# Fitting a nanobody to the charged face of an acetyltransferase

This site on an acetyltransferase from Gammaproteobacteria mixes acidic and basic side chains with exposed backbone and small hydrophobic patches. Water already serves those polar groups well, so a binder that covers them has to offer something in return.

The target sequence: MLSTTLVIDTLTEQDWPVFLRLHTEPAVIEKCFDPKPQTELRARFATRLQGWQPDSNDWLTVAVRERSSGNIVGVTGFCFDGQTAEVGYLFLPEYYGRGFATESLNAIIDWAVQCHSITRFQAVVTEGNVASERVLEKCGFRCVEIVPDAYSIGGKRYADHIFNLNRQSGTA

The starting nanobody: QVQLQESGGGLVQAGGSLRLSCVASGRTYSLKSRVWFRQAPGKERKFVAAIMGDKTYYAESVKGRFTISRDNAKNTVHLQMNSLKPEDTAVYYCHSKEFKREDDYWGKGTQVTVSS

Backbone model:
Amino acid sequence: MLSTTLVIDTLTEQDWPVFLRLHTEPAVIEKCFDPKPQTELRARFATRLQGWQPDSNDWLTVAVRERSSGNIVGVTGFCFDGQTAEVGYLFLPEYYGRGFATESLNAIIDWAVQCHSITRFQAVVTEGNVASERVLEKCGFRCVEIVPDAYSIGGKRYADHIFNLNRQSGTA
Amino acid sequence: QVQLQESGGGLVQAGGSLRLSCVASGRTYSLKSRVWFRQAPGKERKFVAAIMGDKTYYAESVKGRFTISRDNAKNTVHLQMNSLKPEDTAVYYCHSKEFKREDDYWGKGTQVTVSS
Repeated sequence: MLSTTLVIDTLTEQDWPVFLRLHTEPAVIEKCFDPKPQTELRARFATRLQGWQPDSNDWLTVAVRERSSGNIVGVTGFCFDGQTAEVGYLFLPEYYGRGFATESLNAIIDWAVQCHSITRFQAVVTEGNVASERVLEKCGFRCVEIVPDAYSIGGKRYADHIFNLNRQSGTA
Repeated sequence: QVQLQESGGGLVQAGGSLRLSCVASGRTYSLKSRVWFRQAPGKERKFVAAIMGDKTYYAESVKGRFTISRDNAKNTVHLQMNSLKPEDTAVYYCHSKEFKREDDYWGKGTQVTVSS
């Protein structure tokens, strides 16, 4: 997948240290989830190295690399259930504020529409994660539901904000 | 909070049929799949069947006899079990995984007993 400032491609074994950091770094996950054991994260990483097909029952997870440096800056992707793709992304804090999340999310959505005719997208965002909501809004998502008291992170309860995006088949 | 509740278990003679149901409540928008597992006494829990969107998956031991299906309006998944054998005797568990947070949710199970 191509974009102007990013290279978006498959994860490789060499990406494991960044994958681990993305799932354990407090600044990354504080509005997402509590950290999980490293052995569990390693097993997830192994499944994400395998090829994805529309009938896969796991995430499509791709590396987002800065074109100029070649450095991995985050991951993006979706889980497709045959009807709707739920998108998600995590970026290293030193790369915040550069438009990388927005650029990469648009690229993977365009690819999903063009190559797999996926037209329905959803995201679930924890209340207070304003940065993630801004990324989704820039990509054309709209919040369609707020579910109060939905999930616990760090022992505190948070609402879920549900965002939807519909794309037309044949739109680029 | 997600809760999964199984029903439809019971005692049946070999060759008979049962229909299991798994009703989901709570954060159902977060659930991407529904999976049936079974566990015989003293044995590990084993995969039976799964549904994710339009796709269905079956363990080899149940192909052609069991059918998994979904009723989205009721947040319910069914397992139609035909041509039951004594080896199908187990507690049947409904499972789902949330993709955003990848948490696992399990029901309490429903007993299926197949007598010869």

Numbering is sequential along each chain, with no antibody scheme. The structures here are computed, so every effect on binding is a prediction rather than a measurement. Mutations are always in the binder, and each mutant is compared with the template, the best design up to that point.

## The CDR loops and the target's acidic residues

The first mutant combines Y29I, G53D and D54N. In CDR1, Y29 lies against target V124, V147 and I162 and hydrogen-bonds to D160. In CDR2, G53 makes a backbone hydrogen bond with target D81, which D54 only grazes. Under these mutations, predicted affinity falls sharply, and no reliable pose emerges. Losing the tyrosine hydroxyl or putting an acid beside target D81 could each be responsible.

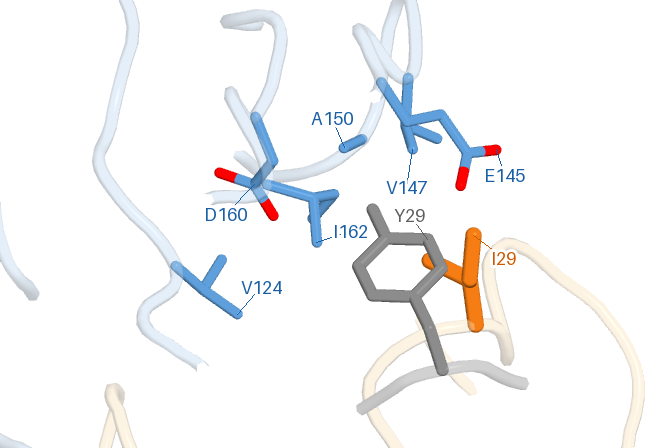
Y29I near target V124, V147, D160 and I162, with the old side chain gray, the new one orange and target residues blue. Here and below, any dashes link polar atoms that lie close in one sampled model; the text goes by what most predictions agree on, which may be fewer bonds.

Next come K55R, Y57H and D103S. Binder K55 rests on target D55, Y57 hydrogen-bonds to that residue's backbone, and CDR3's D103 pairs with target K36 and Y151. This mutant's modeled binding parallels the template's, so it is set aside. R55 and H57 both lean on target D55, while S103 gives up the salt bridge. A new one between binder K97 and target D58 may compensate.

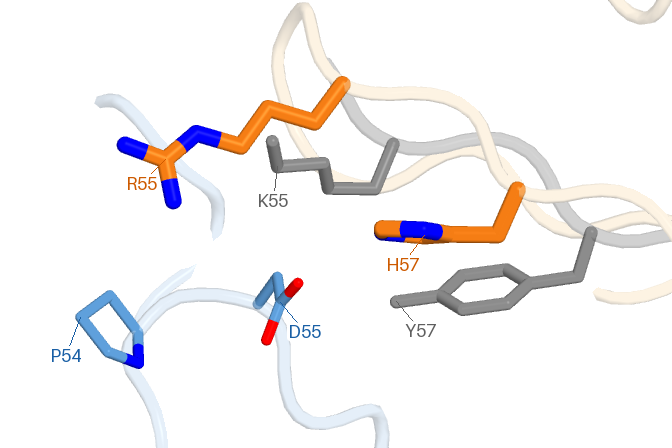
K55R and Y57H beside target P54 and D55.

Y57K, F99M and K100S replace that same Y57 and two CDR3 residues. F99 covers target W59 and C79, and K100 touches target V124 and hydrogen-bonds to its backbone. The way I see it, this is a predicted gain, and it becomes the template. M99 keeps the packing and a backbone bond to W59 while also reaching target D58. S100 stays on V124, and K57 has no lasting partner. Flexible methionine may fit the patch better, but the credit cannot be divided.

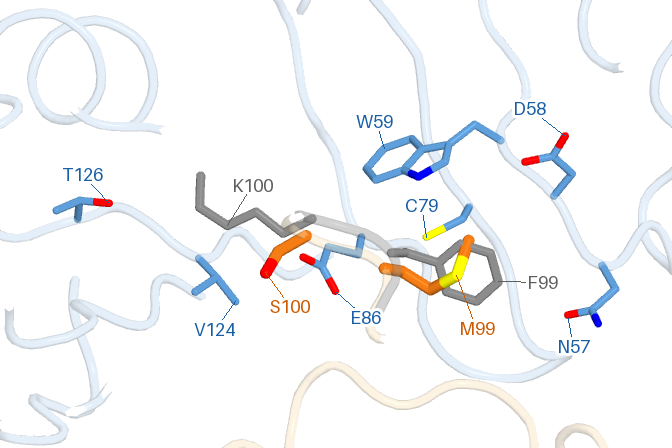
F99M and K100S with target D58, W59, C79 and V124.

R27H, R101F and E102S remove three charges. Binder R27 and R101 both form salt bridges to target D160, with R101 also hydrogen-bonding to T126 and the C32 backbone. Binder E102 pairs with target R44 and R48. The mutant is predicted to engage far less strongly than the template and has no dependable pose. Stripping so much charge pairing at once is the likely cause.

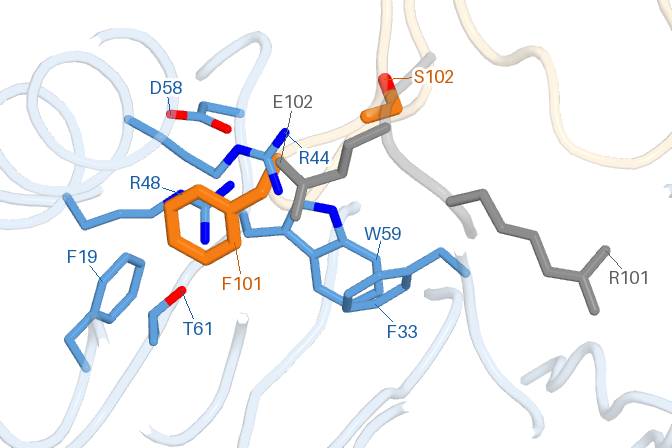
R101F and E102S laid onto the earlier design's pose, with target F33, R44 and R48.

## The target's D55 loop and the nearby CDR1 positions

S33L, D54G and K55R alter a corner where binder S33 brushes target N57, D54 has no regular partner and K55 rests on target D55. Under this trio, computed affinity goes up, and all three are carried forward. L33 settles against N57. R55 hydrogen-bonds to N57 and to the backbone of target D55, S56, F80 and D81, a job that suits its broad guanidinium group. The earlier K55R made no such network, so the smaller, more flexible G54 or the new leucine may help it into place.

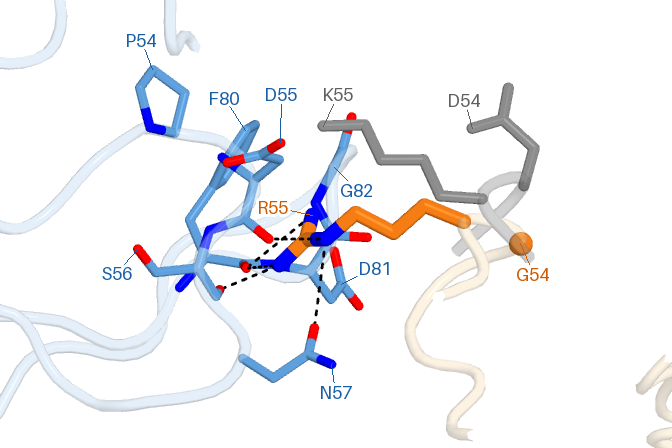
K55R and D54G beside the target's P54–N57 and F80–G82 segments.

L31K changes a CDR1 leucine with no persistent target contact. The mutant's predicted binding underperforms the template's. K31 does gain a hydrogen bond to target Q83, and small shifts elsewhere run both ways, so the contacts do not explain the loss.

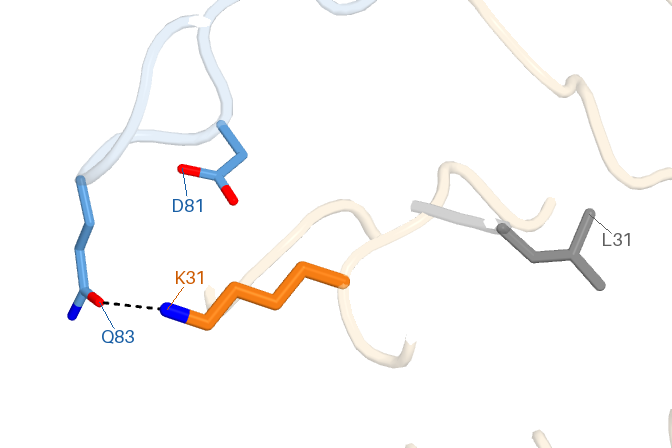
L31K near target D81 and Q83, with the old binder laid onto the new pose.

R34M replaces another CDR1 residue that stays clear of the target. As I read the prediction, it is a non-event for binding, and the template stands. M34 finds no partner either, which suggests the interface has little use for this charge.

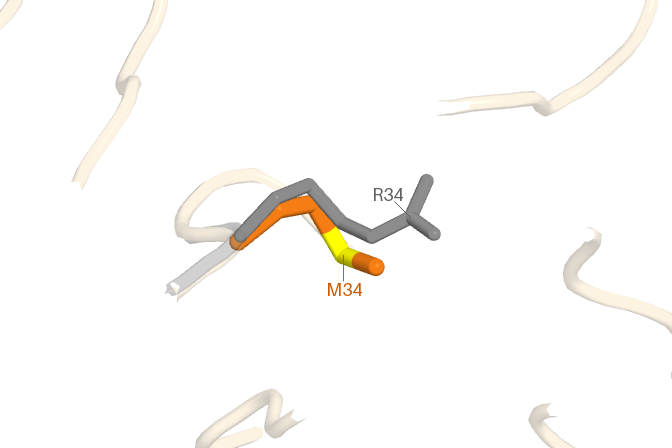
R34M, with no target residue close enough to be drawn.

## Around target D160, R48 and D55

Y29W, R101I and D104Y come together. Binder Y29 touches target V147 and hydrogen-bonds to D160, R101 links target C32, T126 and D160, and D104 sits near the like-charged target E40. In the model, this mutant engages much less strongly than the template. W29 spreads over more hydrophobic surface, I101 still lies on target F33 and Y151, and Y104 hardly reaches E40. But neither W29 nor I101 bonds to D160, and extra packing probably cannot pay for that.

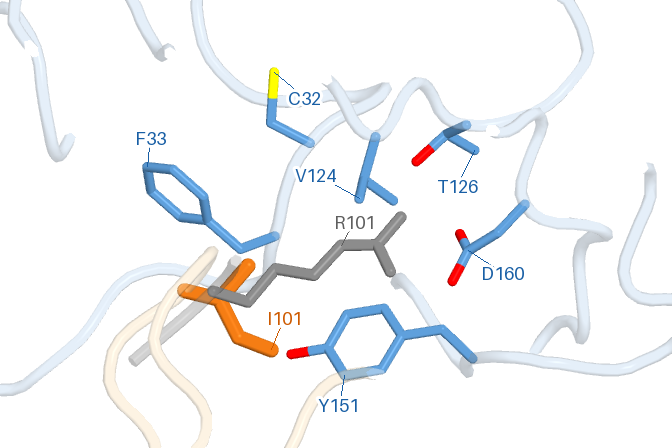
R101I among target C32, F33, T126, Y151 and D160.

With A50N, R55Y and E102N, the old residues are A50, which skims target N57, R55 with its backbone network, and E102 with its salt bridges to target R44 and R48. Under these mutations, expected affinity drops steeply. N50 hydrogen-bonds to N57 and N102 to R48, while Y55 merely rests on target P54, D55 and G82. The new neutral bonds seem a poor trade for the network and the charge pairs.

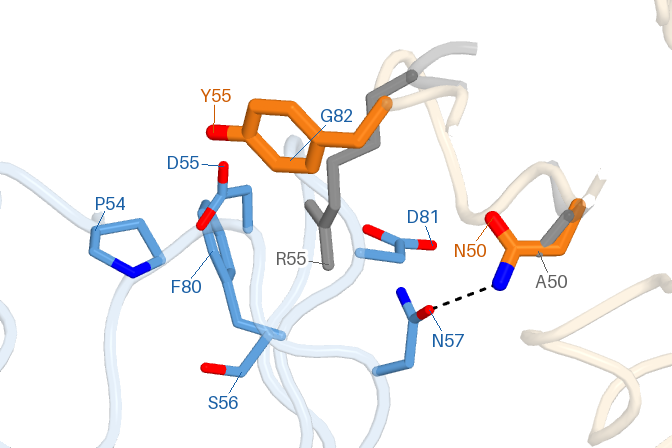
R55Y and A50N near target P54, D55, N57 and G82.

R27Y, R55A and R101K replace three arginines: R27, now against target A150, R55 in its network, and R101 between target C32, T126 and D160. The mutant's computed binding falls short of the template's. Y27 hydrogen-bonds to D160, and A55 loses touch with the target. K101 keeps T126 and the D160 salt bridge but misses the C32 backbone. The retained charge may be why this loss is milder than those involving F101 or I101, though the accompanying mutations differ.

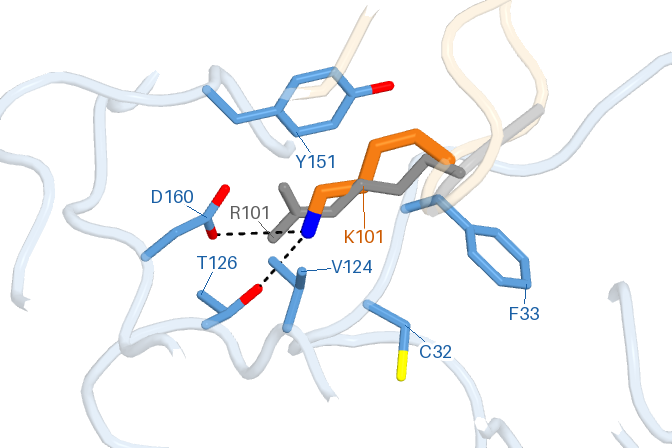
R101K with target C32, T126, Y151 and D160.

R55K, K57Y and S100K restore three starting residues. In the template, R55 holds its network, K57 bonds to the backbone of target D55, and S100 hydrogen-bonds to target E86 beside V124. To my eye, the prediction is a large loss. K55 makes a salt bridge to target D55 but none of the backbone bonds, Y57 barely makes contact, and K100 trades E86 for the V124 backbone. Positive charge alone appears insufficient at binder position 55.

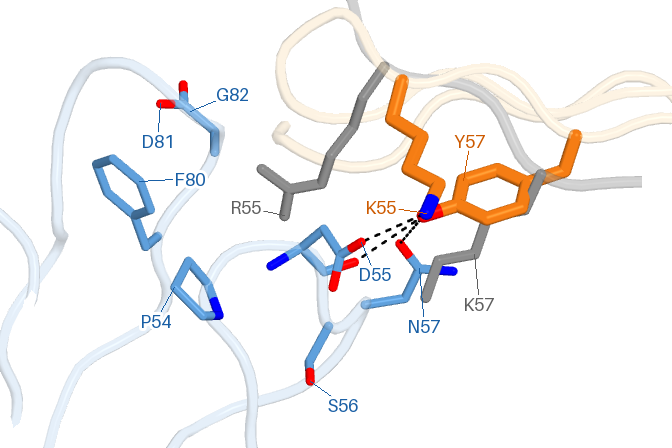
R55K and K57Y beside target D55, S56, N57, F80 and D81.

L33R changes only the leucine lying against target N57. The mutant is predicted to engage less strongly than the template. R33 still touches N57, but binder R55 loses its hydrogen bonds to that residue and to the backbone of target D55 and S56. A second arginine in this corner plausibly crowds or repels the first.

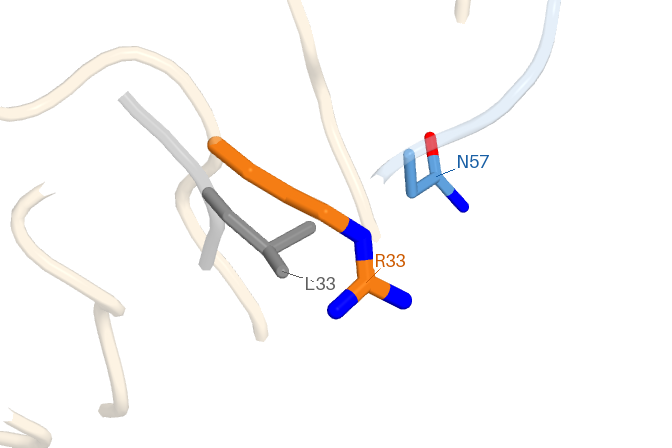
L33R next to target N57.

## CDR3 and the region around target E86

E98D shortens a CDR3 acid that has no stable target contact. Under E98D, modeled affinity rises, and this becomes the template. D98 itself only brushes target Y151. Elsewhere, binder K32 regains a salt bridge with target E86, Y29 packs against target D160, and R55 reaches the backbone of target P54. The benefit may be indirect, through loop shape, though the contacts do not settle it.

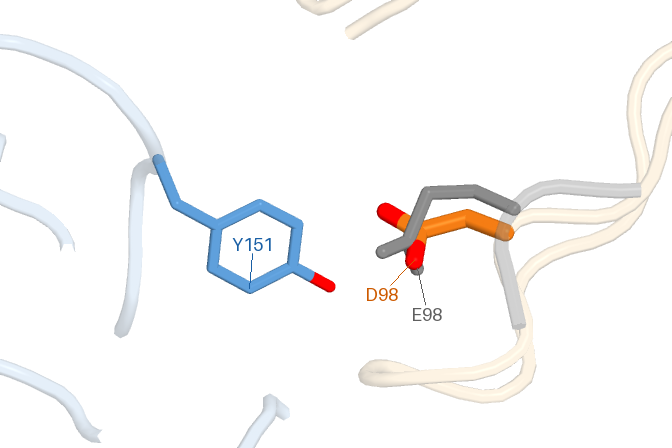
E98D near target Y151.

L33E, S100Y and D104L replace the leucine on target N57, the serine bonded to target E86, and the acid near target E40. This mutant's predicted binding trails the template's. E33 hydrogen-bonds to N57, L104 removes the charge clash, and Y100 contacts target C32, V124 and T126. However, position 100 no longer bonds to E86, and binder Q1 lets go of target Y151 and S152. The bulky ring may shift how the nanobody sits.

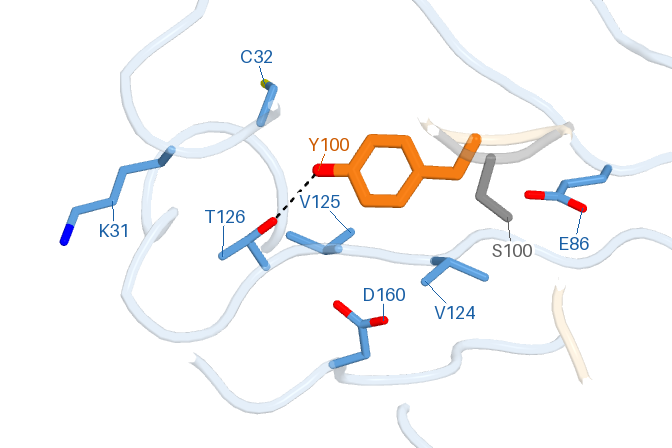
S100Y among target C32, E86, V124 and T126.

K32R, K57Y and S100A change binder K32, which pairs with target E86 and Q122, along with K57 on the target D55 backbone and S100 on E86. The way I see it, this is a predicted loss. R32 keeps its partners and adds a salt bridge to target D81, and Y57 keeps the backbone bond. A100, though, has no hydroxyl for E86, and binder R55 loses its bonds to target N57 and the D55 backbone. Those losses probably outweigh the new charge pair.

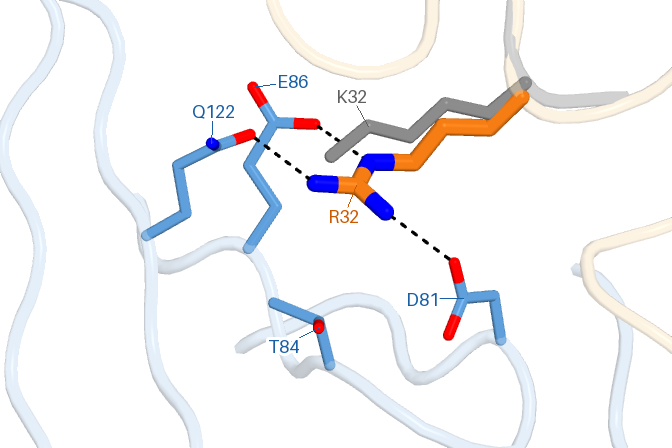
K32R with target D81, E86 and Q122.

## What this target wants

The best design carries S33L, D54G, K55R, Y57K, E98D, F99M and K100S. It has a confidently modeled interface and is predicted to bind far better than the starting nanobody.

Its sequence: QVQLQESGGGLVQAGGSLRLSCVASGRTYSLKLRVWFRQAPGKERKFVAAIMGGRTKYAESVKGRFTISRDNAKNTVHLQMNSLKPEDTAVYYCHSKDMSREDDYWGKGTQVTVSS

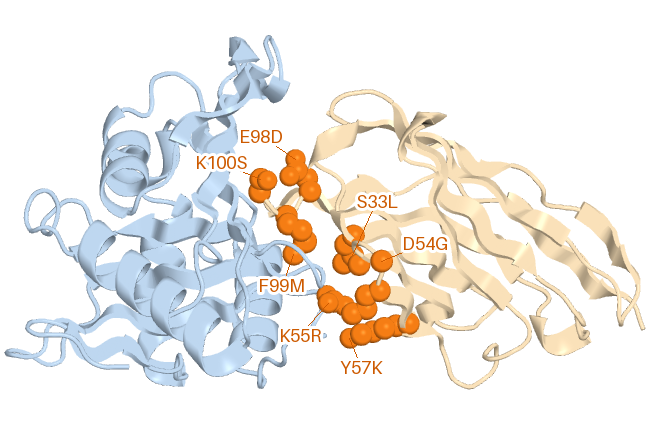
The whole final complex, with the target pale blue, the binder pale orange and side chains that differ from the start as orange spheres.

The predictions favor well-placed polar anchors. Binder R101, joined by R27 and Y29, answers target D160, and binder R55 supplies hydrogen-bond donors to the backbone around target D55 and F80. Binder E102 offers an acid to target R44 and R48, while K32 and the small hydroxyl of S100 meet target E86. Between these anchors, the models favor methionine at binder position 99 over target W59 and C79, leucine at 33 against target N57, and the shorter acid at 98.

They disfavor lysine at binder position 31 and arginine at 33. Every mutant that gave up R55, R101 or E102 also fared worse, though those changes always came with others. Above all, the predictions argue against trading these anchors for more hydrophobic bulk, or adding a contact that unsettles an existing network.